# Side-chain choices for an antibody against a cofactor biosynthesis domain

An asparagine at the end of a helix is the landmark of this site, and several antibody residues gather around it in the starting model. It belongs to the target, a bacterial dinitrogenase iron-molybdenum cofactor biosynthesis domain-containing protein.

Target sequence: MKIAVASQNRKEITGHTGMCRKFWIYSIENDAIAGKDMLELTKDQSFHETSPLEPSPLDHVQVLIAGGMGTGLARRLQRKNIQALITKQTSPDQAVEDFLNGTLKTEALEPHEHGHEHGHHHHD

Starting antibody Fv: VH: QVQLQETGGGLVQPGASMKLSCKASGFTFDKRAIYWVRQRPGQGLEWVAWIYASRGTTDYNDKVKGRATITRDTSSNTAYLQMSSLTSEDTAVYYCARIMAYNNYWGQGTTVTVSS VL: DIVLTQTPLTLPVSPGQRATISCRASQSTLQFGAYAPQWYQQKPGQPPKLLVYWAPKQASGVPARFSGSGSGTDFTLTIHPVEPEDFATYFCQQRLNGELTFGGGTKLEIK

The predicted pose of the binder on its target:
Amino acid sequence: MKIAVASQNRKEITGHTGMCRKFWIYSIENDAIAGKDMLELTKDQSFHETSPLEPSPLDHVQVLIAGGMGTGLARRLQRKNIQALITKQTSPDQAVEDFLNGTLKTEALEPHEHGHEHGHHHHD
Amino acid sequence: QVQLQETGGGLVQPGASMKLSCKASGFTFDKRAIYWVRQRPGQGLEWVAWIYASRGTTDYNDKVKGRATITRDTSSNTAYLQMSSLTSEDTAVYYCARIMAYNNYWGQGTTVTVSS
Amino acid sequence: DIVLTQTPLTLPVSPGQRATISCRASQSTLQFGAYAPQWYQQKPGQPPKLLVYWAPKQASGVPARFSGSGSGTDFTLTIHPVEPEDFATYFCQQRLNGELTFGGGTKLEIK
């Protein structure tokens, strides 16, 4: 099993997934974290810059955890059999442990995507 | 192998308290959440509480908040469920379980009967 | 307050036939970021057994005749072909904010 966590600053979970290019990829074996690697998308590969039908380097994961996500992106992930989870948890490691234990606190999807003016970038 | 064993069931008077035990083996106890799930006679399953052993973090079903306390002893790999002010609505088989996102392990259950 | 409604309550089938069990969530799993629904089998006097943890993903050692599907608010468990050992009660389950909610159950009976 592979779990992606949006983490633009490599430290905390990113609140806006559409513009995020950096993802921690957790490998799960024997009910535990067995590995952790950084996947960095090119600008052209971000969810904001790609269509729902395009292949993604993230297509191999089963779960994606982020701090925020619009309904449109969540539907893209669902069509690819990727479970989207939104959390206020800020630690990538702790979010994955909580997910595995079924104790992760989750939030509702946003009614519409923030940043419909997608040329406005925010770095963390 | 992963094993969970519940003890502490039996006949209890209305208004009394109970304390159930869940002895765990075959896994790293301190990195796991232990769940209590109950089933009333002829009814479905109802989550009661969980505890994340290493941090002592807990959560409770709203129906038992204020009456239930879940604890653990990491040295003995045992989780406990204590409930007070019992009523006939608490009569059930009580399971302890390790309910992961993709794997589950359940005990055999212990029966609590609250006499009316 | 998420409610899982299972239909039917009782499902009579003969061995070799297809059984389809429905679970409806009161709110979309996509909208509130809930875990994908899980499916359990329970026989009398036994604890529940996990069948499907992520549709179409099966739990380890579960026969291929058990399959889960659906999205949003509507989920199904399909058993095809039904075998004699499959007569039991089936529950759907959802997680939200660390809390578990179970459906009321569907009893699969020999026709």
């Amino acid at each position: 099993m592979k779990i992606a966590v949006a983490s633009q600053n490599r430290k905390e979970i990113t609140g806006h997934t559409g513009m995020c290019r950096k993802f921690w990829i957790y490998s799960i074996e024997n009910d535990a974290i067995a590995g952790k690697d950084m996947l960095e998308l090119t600008k052209d590969q971000s969810f904001h810059e790609t269509s729902p039908l395009e292949p993604s380097p993230l297509d191999h994961v089963q779960v994606l955890i982020a701090g925020g996500m619009g309904t449109g992106l969540a539907r893209r992930l669902q069509r690819k059999n990727i479970q989207a989870l939104i959390t206020k948890q800020t630690s990538p490691d702790q979010a994955v442990e909580d997910f595995l234990n079924g104790t992760l606190k989750t939030e509702a999807l946003e009614p519409h995507e923030h940043g419909h003016e997608h040329g406005h970038h925010h770095h963390d | 192998q992963v094993q969970l064993q519940e003890t502490g069931g039996g006949l209890v008077q209305p208004g009394a308290s109970m304390k159930l035990s869940c002895k765990a083996s075959g896994f790293t106890f301190d990195k796991r959440a232990i769940y209590w799930v109950r089933q009333r006679p002829g009814q479905g399953l109802e989550w009661v509480a969980w505890i994340y052993a290493s941090r002592g973090t807990t959560d409770y079903n709203d129906k038992v908040k204020g009456r239930a306390t879940i604890t653990r002893d990491t040295s003995s790999n045992t989780a406990y469920l204590q409930m007070s002010s019992l009523t006939s609505e608490d009569t059930a088989v009580y399971y302890c379980a390790r309910i992961m996102a993709y794997n589950n392990y359940w005990g055999q259950g212990t029966t609590v009967t609250v006499s009316s | 307050d998420i409610v899982l409604t299972q239909t039917p309550l009782t499902l009579p089938v003969s061995p070799g036939q297809r059984a389809t069990i429905s679970c409806r969530a009161s709110q979309s799993t996509l909208q509130f970021g809930a875990y994908a629904p899980q499916w359990y089998q329970q026989k009398p006097g036994q604890p529940p057994k996990l069948l499907v943890y992520w549709a179409p993903k099966q739990a380890s050692g579960v026969p291929a005749r058990f399959s889960g599907s659906g999205s949003g608010t509507d989920f199904t468990l399909t058993i095809h072909p039904v075998e004699p050992e499959d007569f039991a009660t089936y529950f759907c389950q959802q997680r939200l904010n660390g809390e578990l909610t179970f459906g009321g159950g569907t009893k699969l009976e020999i026709k």

All structures and binding effects here are computed, and none has been checked by experiment. H: and L: mark the antibody's heavy and light chains, and residues without a prefix belong to the target. Numbering runs sequentially along each chain.

The landmark, Asn101, follows the hydrophobic pair Phe99 and Leu100 and leads into a loop from Gly102 to Leu109. Asp31 sits in a separate loop nearby. Each candidate makes one substitution in the incumbent, the best design so far, and is compared with it.

## H:M100K

H:Met100, in CDR-H3, rests against Leu100. Replacing it with lysine brings a large predicted loss, and methionine stays.

The lysine still touches Leu100 and forms a salt bridge with Asp31. However, the hydrogen bond from H:Asn103 to Asp31 disappears, as does the backbone bond between H:Ala101 and Leu100. A charge here may disturb the loop's seating more than the salt bridge can repay.

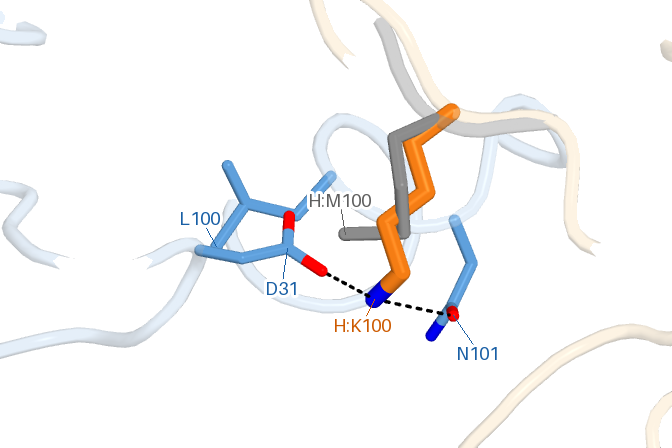
H:M100K near target Asp31, Leu100 and Asn101, with the old side chain in gray, the new one in orange and target residues in blue. Only one of the repeated predictions is pictured each time, with dashes for its possible hydrogen bonds; the text follows the consensus of the predictions, so the two can differ.

## L:F32Y

This candidate adds a hydroxyl to L:Phe32, a CDR-L1 residue lying against Ala108. Predicted affinity is essentially unchanged, so the incumbent stands.

Tyrosine makes the same contact, and its hydroxyl finds no partner on the target. Either ring seems to serve.

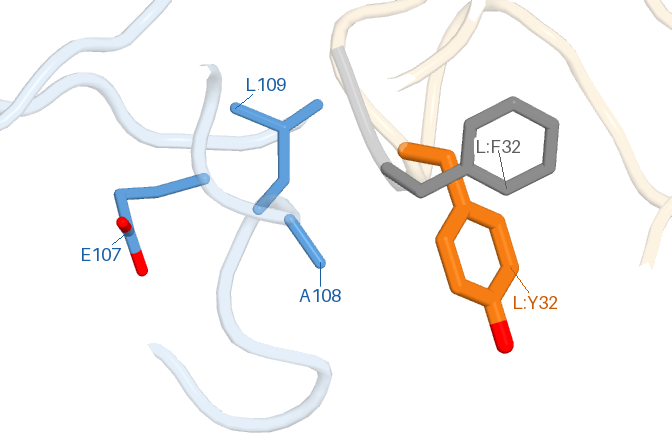
L:F32Y with target Glu107, Ala108 and Leu109.

## H:K31Y

H:Lys31 in CDR-H1 hydrogen-bonds to Asn101 through its backbone. With tyrosine in its place, the modelled interaction is about as strong as before, and lysine is retained.

The bond survives. Since it uses main-chain atoms, the side chain probably has considerable freedom.

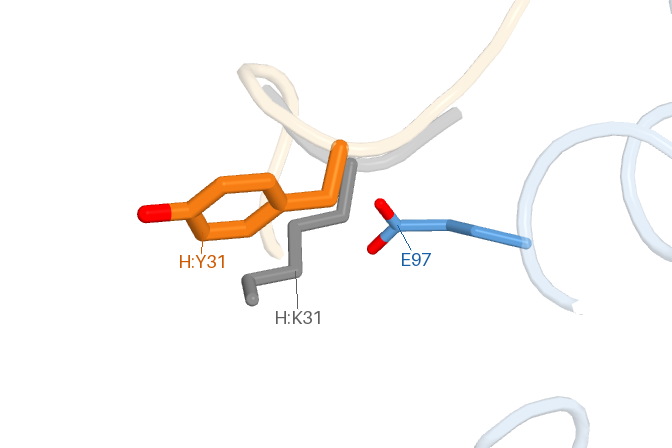
H:K31Y beside target Glu97.

## H:R32G

Glycine removes the side chain of H:Arg32, which touches Asp31 and hydrogen-bonds to its backbone. The predicted effect is neutral, and the substitution is not kept.

The glycine only grazes Asn101, and the salt bridge from H:Arg98 to Asp31 also goes. These arginine contacts evidently contribute less than their appearance suggests.

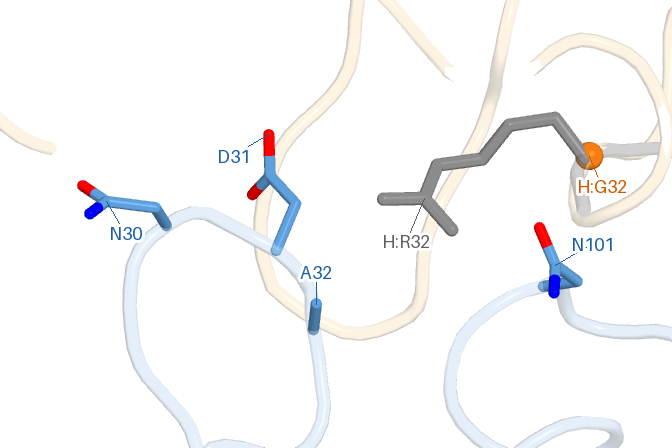
H:R32G with target Asn30, Asp31, Ala32 and Asn101.

## H:A33L

H:Ala33 sits against Asn101 and bonds to it through the backbone. Enlarging it to leucine is predicted to impair binding, so alanine remains.

Leucine keeps both contacts and reaches Thr103, while H:Arg32 gains a salt bridge to Glu97. But H:Trp50 loses Thr103, H:Tyr35 loses its bond to the Asn101 backbone, and the salt bridge between H:Asp59 and Lys105 breaks. The added bulk probably pushes neighboring residues off the target loop.

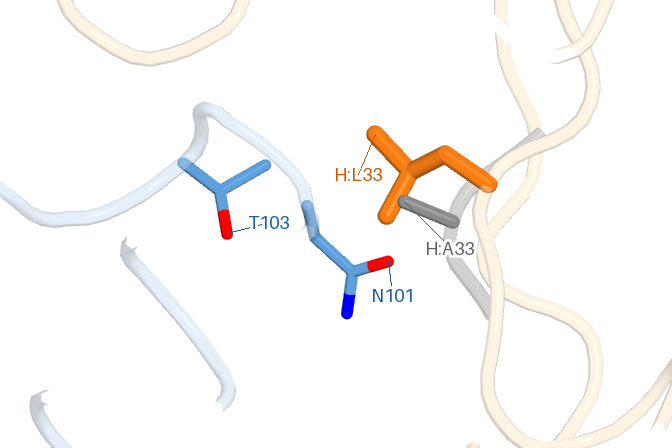
H:A33L next to target Asn101 and Thr103.

## L:L30A

L:Leu30 in CDR-L1 contacts Ala74, Arg75 and Gln78 on a helix, along with Leu109. Trimming it to alanine leaves predicted affinity about level, and the incumbent carries on.

Alanine merely brushes Gln78 and Leu109, and H:Arg32 picks up a salt bridge to Glu97. The leucine's packing may be peripheral, or its loss may be offset elsewhere.

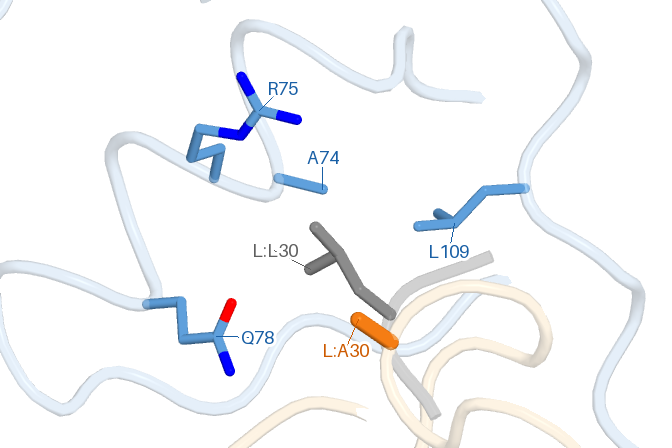
L:L30A with target Ala74, Arg75, Gln78 and Leu109.

## H:Y35I

Here isoleucine replaces H:Tyr35, which hydrogen-bonds to the backbone of Asn101 and Gly102. The modelled interaction gets weaker, and tyrosine stays.

Isoleucine, shorter and without a hydroxyl, makes no lasting target contact. The Lys105 salt bridge also goes, along with the bonds from H:Ala101 to Leu100 and from H:Asn103 to Asp31. Such widespread losses suggest that the tyrosine helps position the whole heavy-chain face.

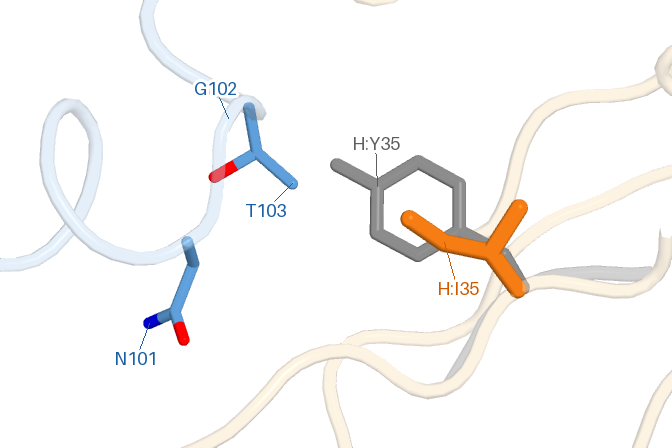
H:Y35I with target Asn101, Gly102 and Thr103.

## H:A101M

H:Ala101 in CDR-H3 touches Phe99 and Leu100 and shares a backbone hydrogen bond with the latter. Methionine here yields a predicted gain, and this candidate becomes the incumbent.

It keeps the Phe99 contact and the Leu100 bond, and its backbone now bonds to Asp31. The surroundings adjust: H:Met100 reaches Asn101, H:Arg55 settles against Gln94, H:Tyr102 trades its earlier Asp31 bonds for one through its own backbone, and H:Arg98 loses its salt bridge. A flexible nonpolar side chain plausibly fits well beside Phe99, though the loop's rearrangement may matter as much.

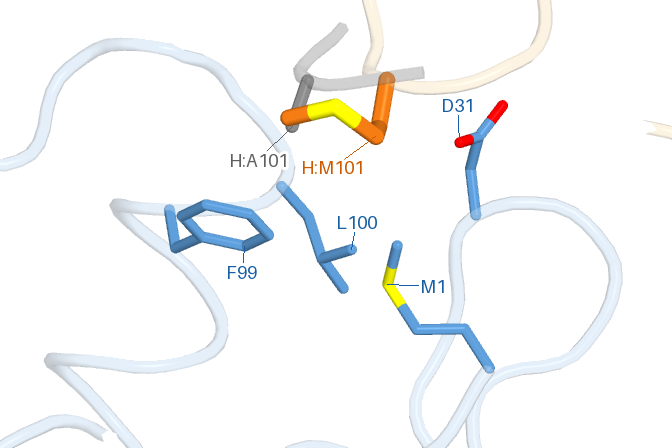
H:A101M with target Met1, Asp31, Phe99 and Leu100.

## H:Y102R

Next door, H:Tyr102 now lies against Met1 and Asp31, with its backbone bonded to Asp31. When it becomes arginine, predicted affinity increases. The new incumbent is H:A101M/Y102R.

Only the backbone bond remains, so the contacts do not explain the gain. A positive charge near the acidic Asp31 could help, but no salt bridge appears.

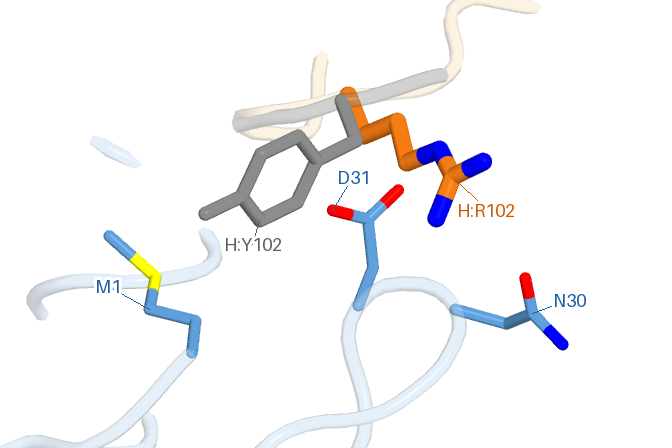
H:Y102R near target Met1, Asn30 and Asp31.

## H:N103W

H:Asn103, further along CDR-H3, bonds to Asp31 through both backbone and side chain. Tryptophan makes little difference to predicted binding and is not adopted.

The backbone bond persists, while the ring leans on Asn30 and the side-chain bond is lost. L:Leu30 also gains contact with Gln78. The new packing may roughly balance the missing bond.

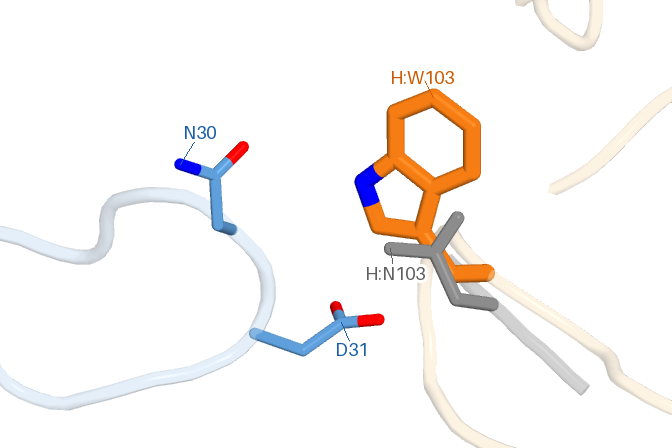
H:N103W beside target Asn30 and Asp31.

## H:M100S

In the incumbent, H:Met100 spans Asp31, Leu100 and Asn101. Shortening it to serine makes the modelled interaction much weaker, so methionine stays.

Serine hydrogen-bonds to Asp31 but no longer contacts Leu100 or Asn101. Although H:Tyr52 gains a bond to Glu97, H:Met101 loses contact with Met1, H:Arg102 loses its Asp31 bond, and the backbone bond between L:Gly98 and Leu104 breaks. As with lysine, a polar link to Asp31 seems a poor exchange for methionine's nonpolar packing.

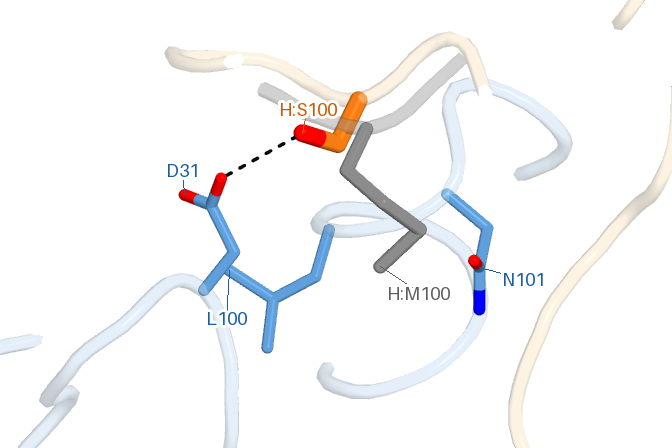
H:M100S with target Asp31, Leu100 and Asn101.

## L:P56S

L:Pro56 in CDR-L2 has no persistent contact with the target. Serine there gives neither a clear predicted gain nor a loss, and proline is retained.

Serine is equally out of reach. Elsewhere, the L:Thr29 backbone bonds to Gln83, L:Leu30 meets Ala74 and Arg75, and H:Met101 loses Met1. These indirect shifts appear to have little net effect.

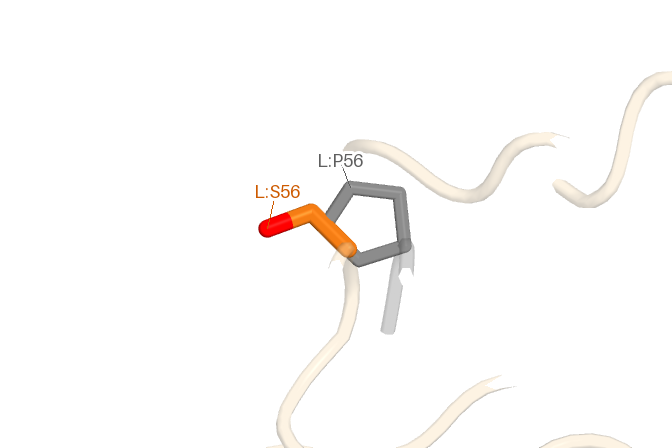
L:P56S, with no target residue close enough to be drawn.

## H:M100K in the H:A101M/Y102R background

Lysine again replaces H:Met100, which in this background contacts Asp31, Leu100 and Asn101. Predicted affinity decreases, and the incumbent holds.

This lysine touches Asp31 and Leu100 and bonds to the Asp31 backbone, but gives up Asn101. It has roughly methionine's reach, so length alone seems insufficient. An uncharged, nonpolar side chain probably suits this enclosed spot better.

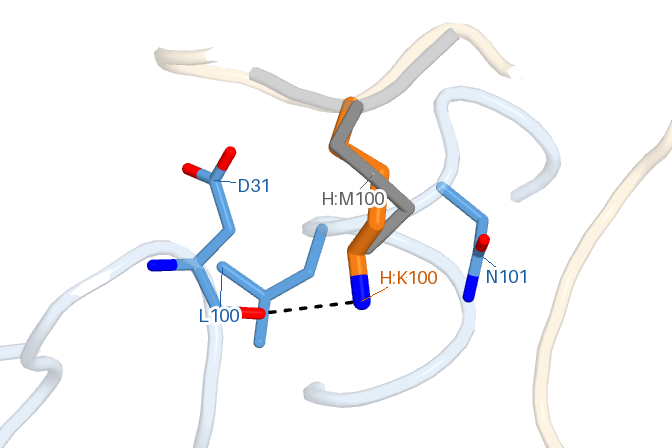
H:M100K in the H:A101M/Y102R background, with target Asp31, Leu100 and Asn101.

## H:R32Y

H:Arg32 now makes only glancing contact with Asp31, Ala32, Glu97 and Asn101. Exchanging it for tyrosine has no appreciable predicted effect, and arginine remains.

The tyrosine just skims Asn101. Together with the glycine result, this suggests that the position asks little of its side chain.

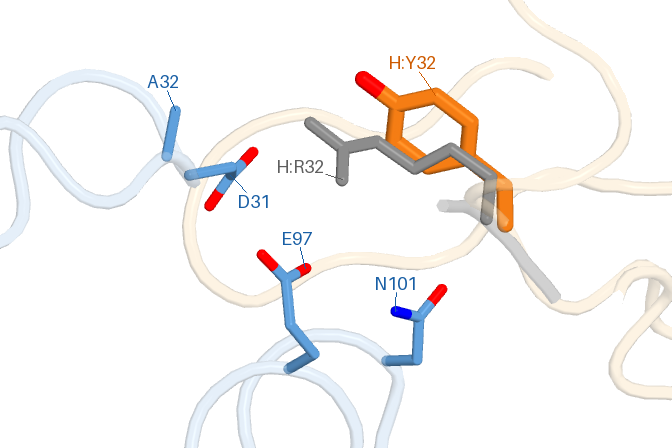
H:R32Y with target Asp31, Ala32, Glu97 and Asn101.

## L:L30M

This candidate puts methionine at L:Leu30, which in the incumbent only brushes Ala108. The modelled interaction holds steady, and the substitution is set aside.

Methionine finds no stable contact. As the alanine result also implies, the design does not seem to rely on this side chain.

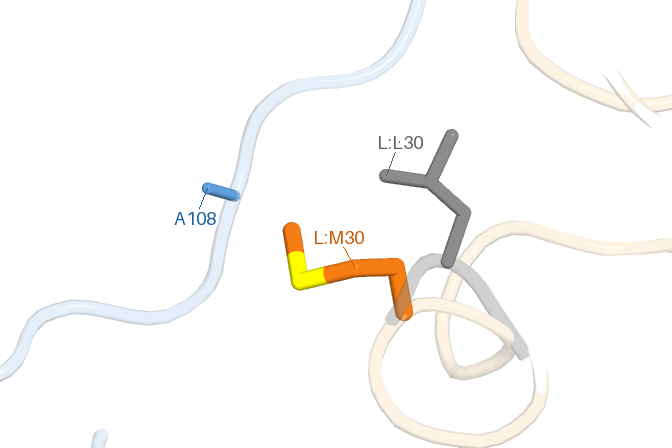
L:L30M near target Ala108.

## H:A33M

H:Ala33 still nestles against Asn101, bonded to it through the backbone. Methionine is predicted to impair binding severely, so alanine stays.

The model gives no reliable arrangement of the complex, leaving no new contacts to interpret. Given the leucine result, crowding is the likely cause, and methionine's flexibility apparently does not relieve it.

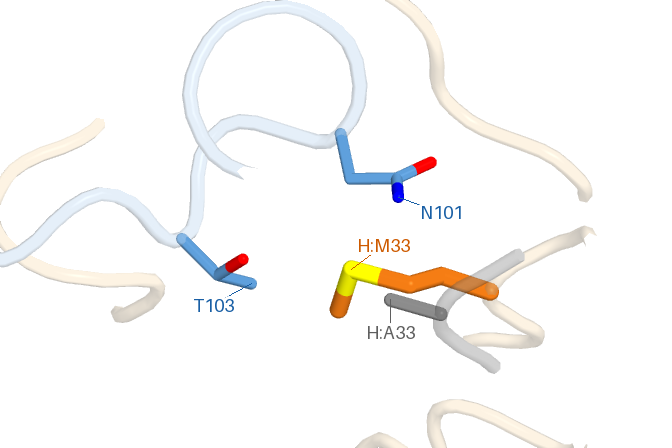
H:A33M with target Asn101 and Thr103.

## H:N103T

Threonine replaces H:Asn103, whose backbone and side chain both bond to Asp31. Predicted affinity stays about the same, and asparagine is kept.

Threonine preserves both kinds of bond, and L:Leu30 gains contact with Gln78. Since tryptophan is also tolerated, the backbone bond common to all three residues may be what matters.

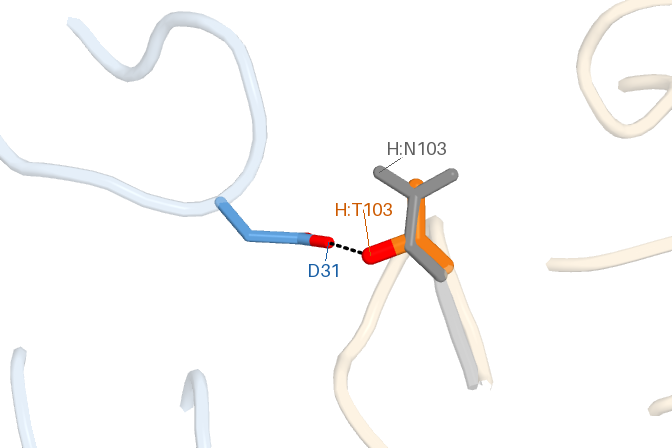
H:N103T beside target Asp31.

## The resulting design

The best design overall is H:A101M/Y102R, with an unchanged light chain. It is predicted to bind more strongly than the starting antibody, and its interface is modelled with confidence.

Final sequence: VH: QVQLQETGGGLVQPGASMKLSCKASGFTFDKRAIYWVRQRPGQGLEWVAWIYASRGTTDYNDKVKGRATITRDTSSNTAYLQMSSLTSEDTAVYYCARIMMRNNYWGQGTTVTVSS VL: DIVLTQTPLTLPVSPGQRATISCRASQSTLQFGAYAPQWYQQKPGQPPKLLVYWAPKQASGVPARFSGSGSGTDFTLTIHPVEPEDFATYFCQQRLNGELTFGGGTKLEIK

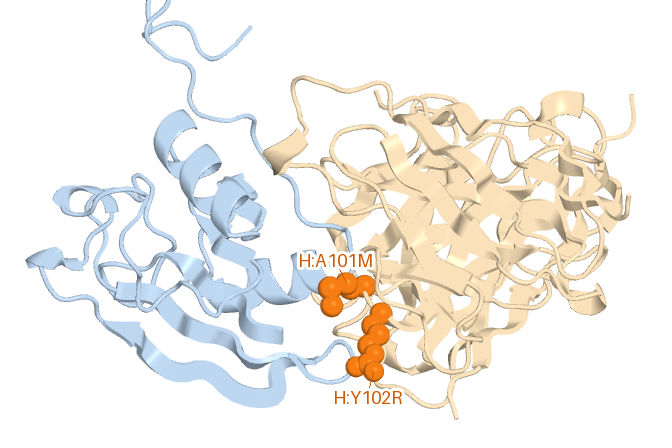
The whole final complex, with the target in pale blue, the antibody in pale orange and the side chains that differ from the start as orange spheres.

## What this target wants from a binder

The predictions favor a close heavy-chain fit around Phe99 to Gly102. That means a small residue at H:33 against Asn101, tyrosine at H:35 to bond with the target backbone, and methionine at H:100 across Asp31, Leu100 and Asn101. Methionine is also favored at H:101, where it lies against Met1 and Phe99. Alongside it, arginine is preferred to tyrosine at H:102, for reasons that remain unclear. In the final model, Asp31 is held largely by the CDR-H3 backbone.

Other contacts complete the modelled interface, although no substitution tests them directly. H:Trp50 covers Thr103, H:Tyr52 meets Gln94 and Asn101, and H:Asp59 pairs with Lys105. L:Tyr35 and L:Trp54 flank Phe99, while CDR-L3 bonds to the target backbone between Asn101 and Thr106.

Positions H:31, H:32, H:103, L:30, L:32 and L:56 accept the substitutions tried with little predicted change. The models argue against bulk at H:33, against losing the tyrosine at H:35, and against a polar or charged residue at H:100, even one that makes a new bond to Asp31.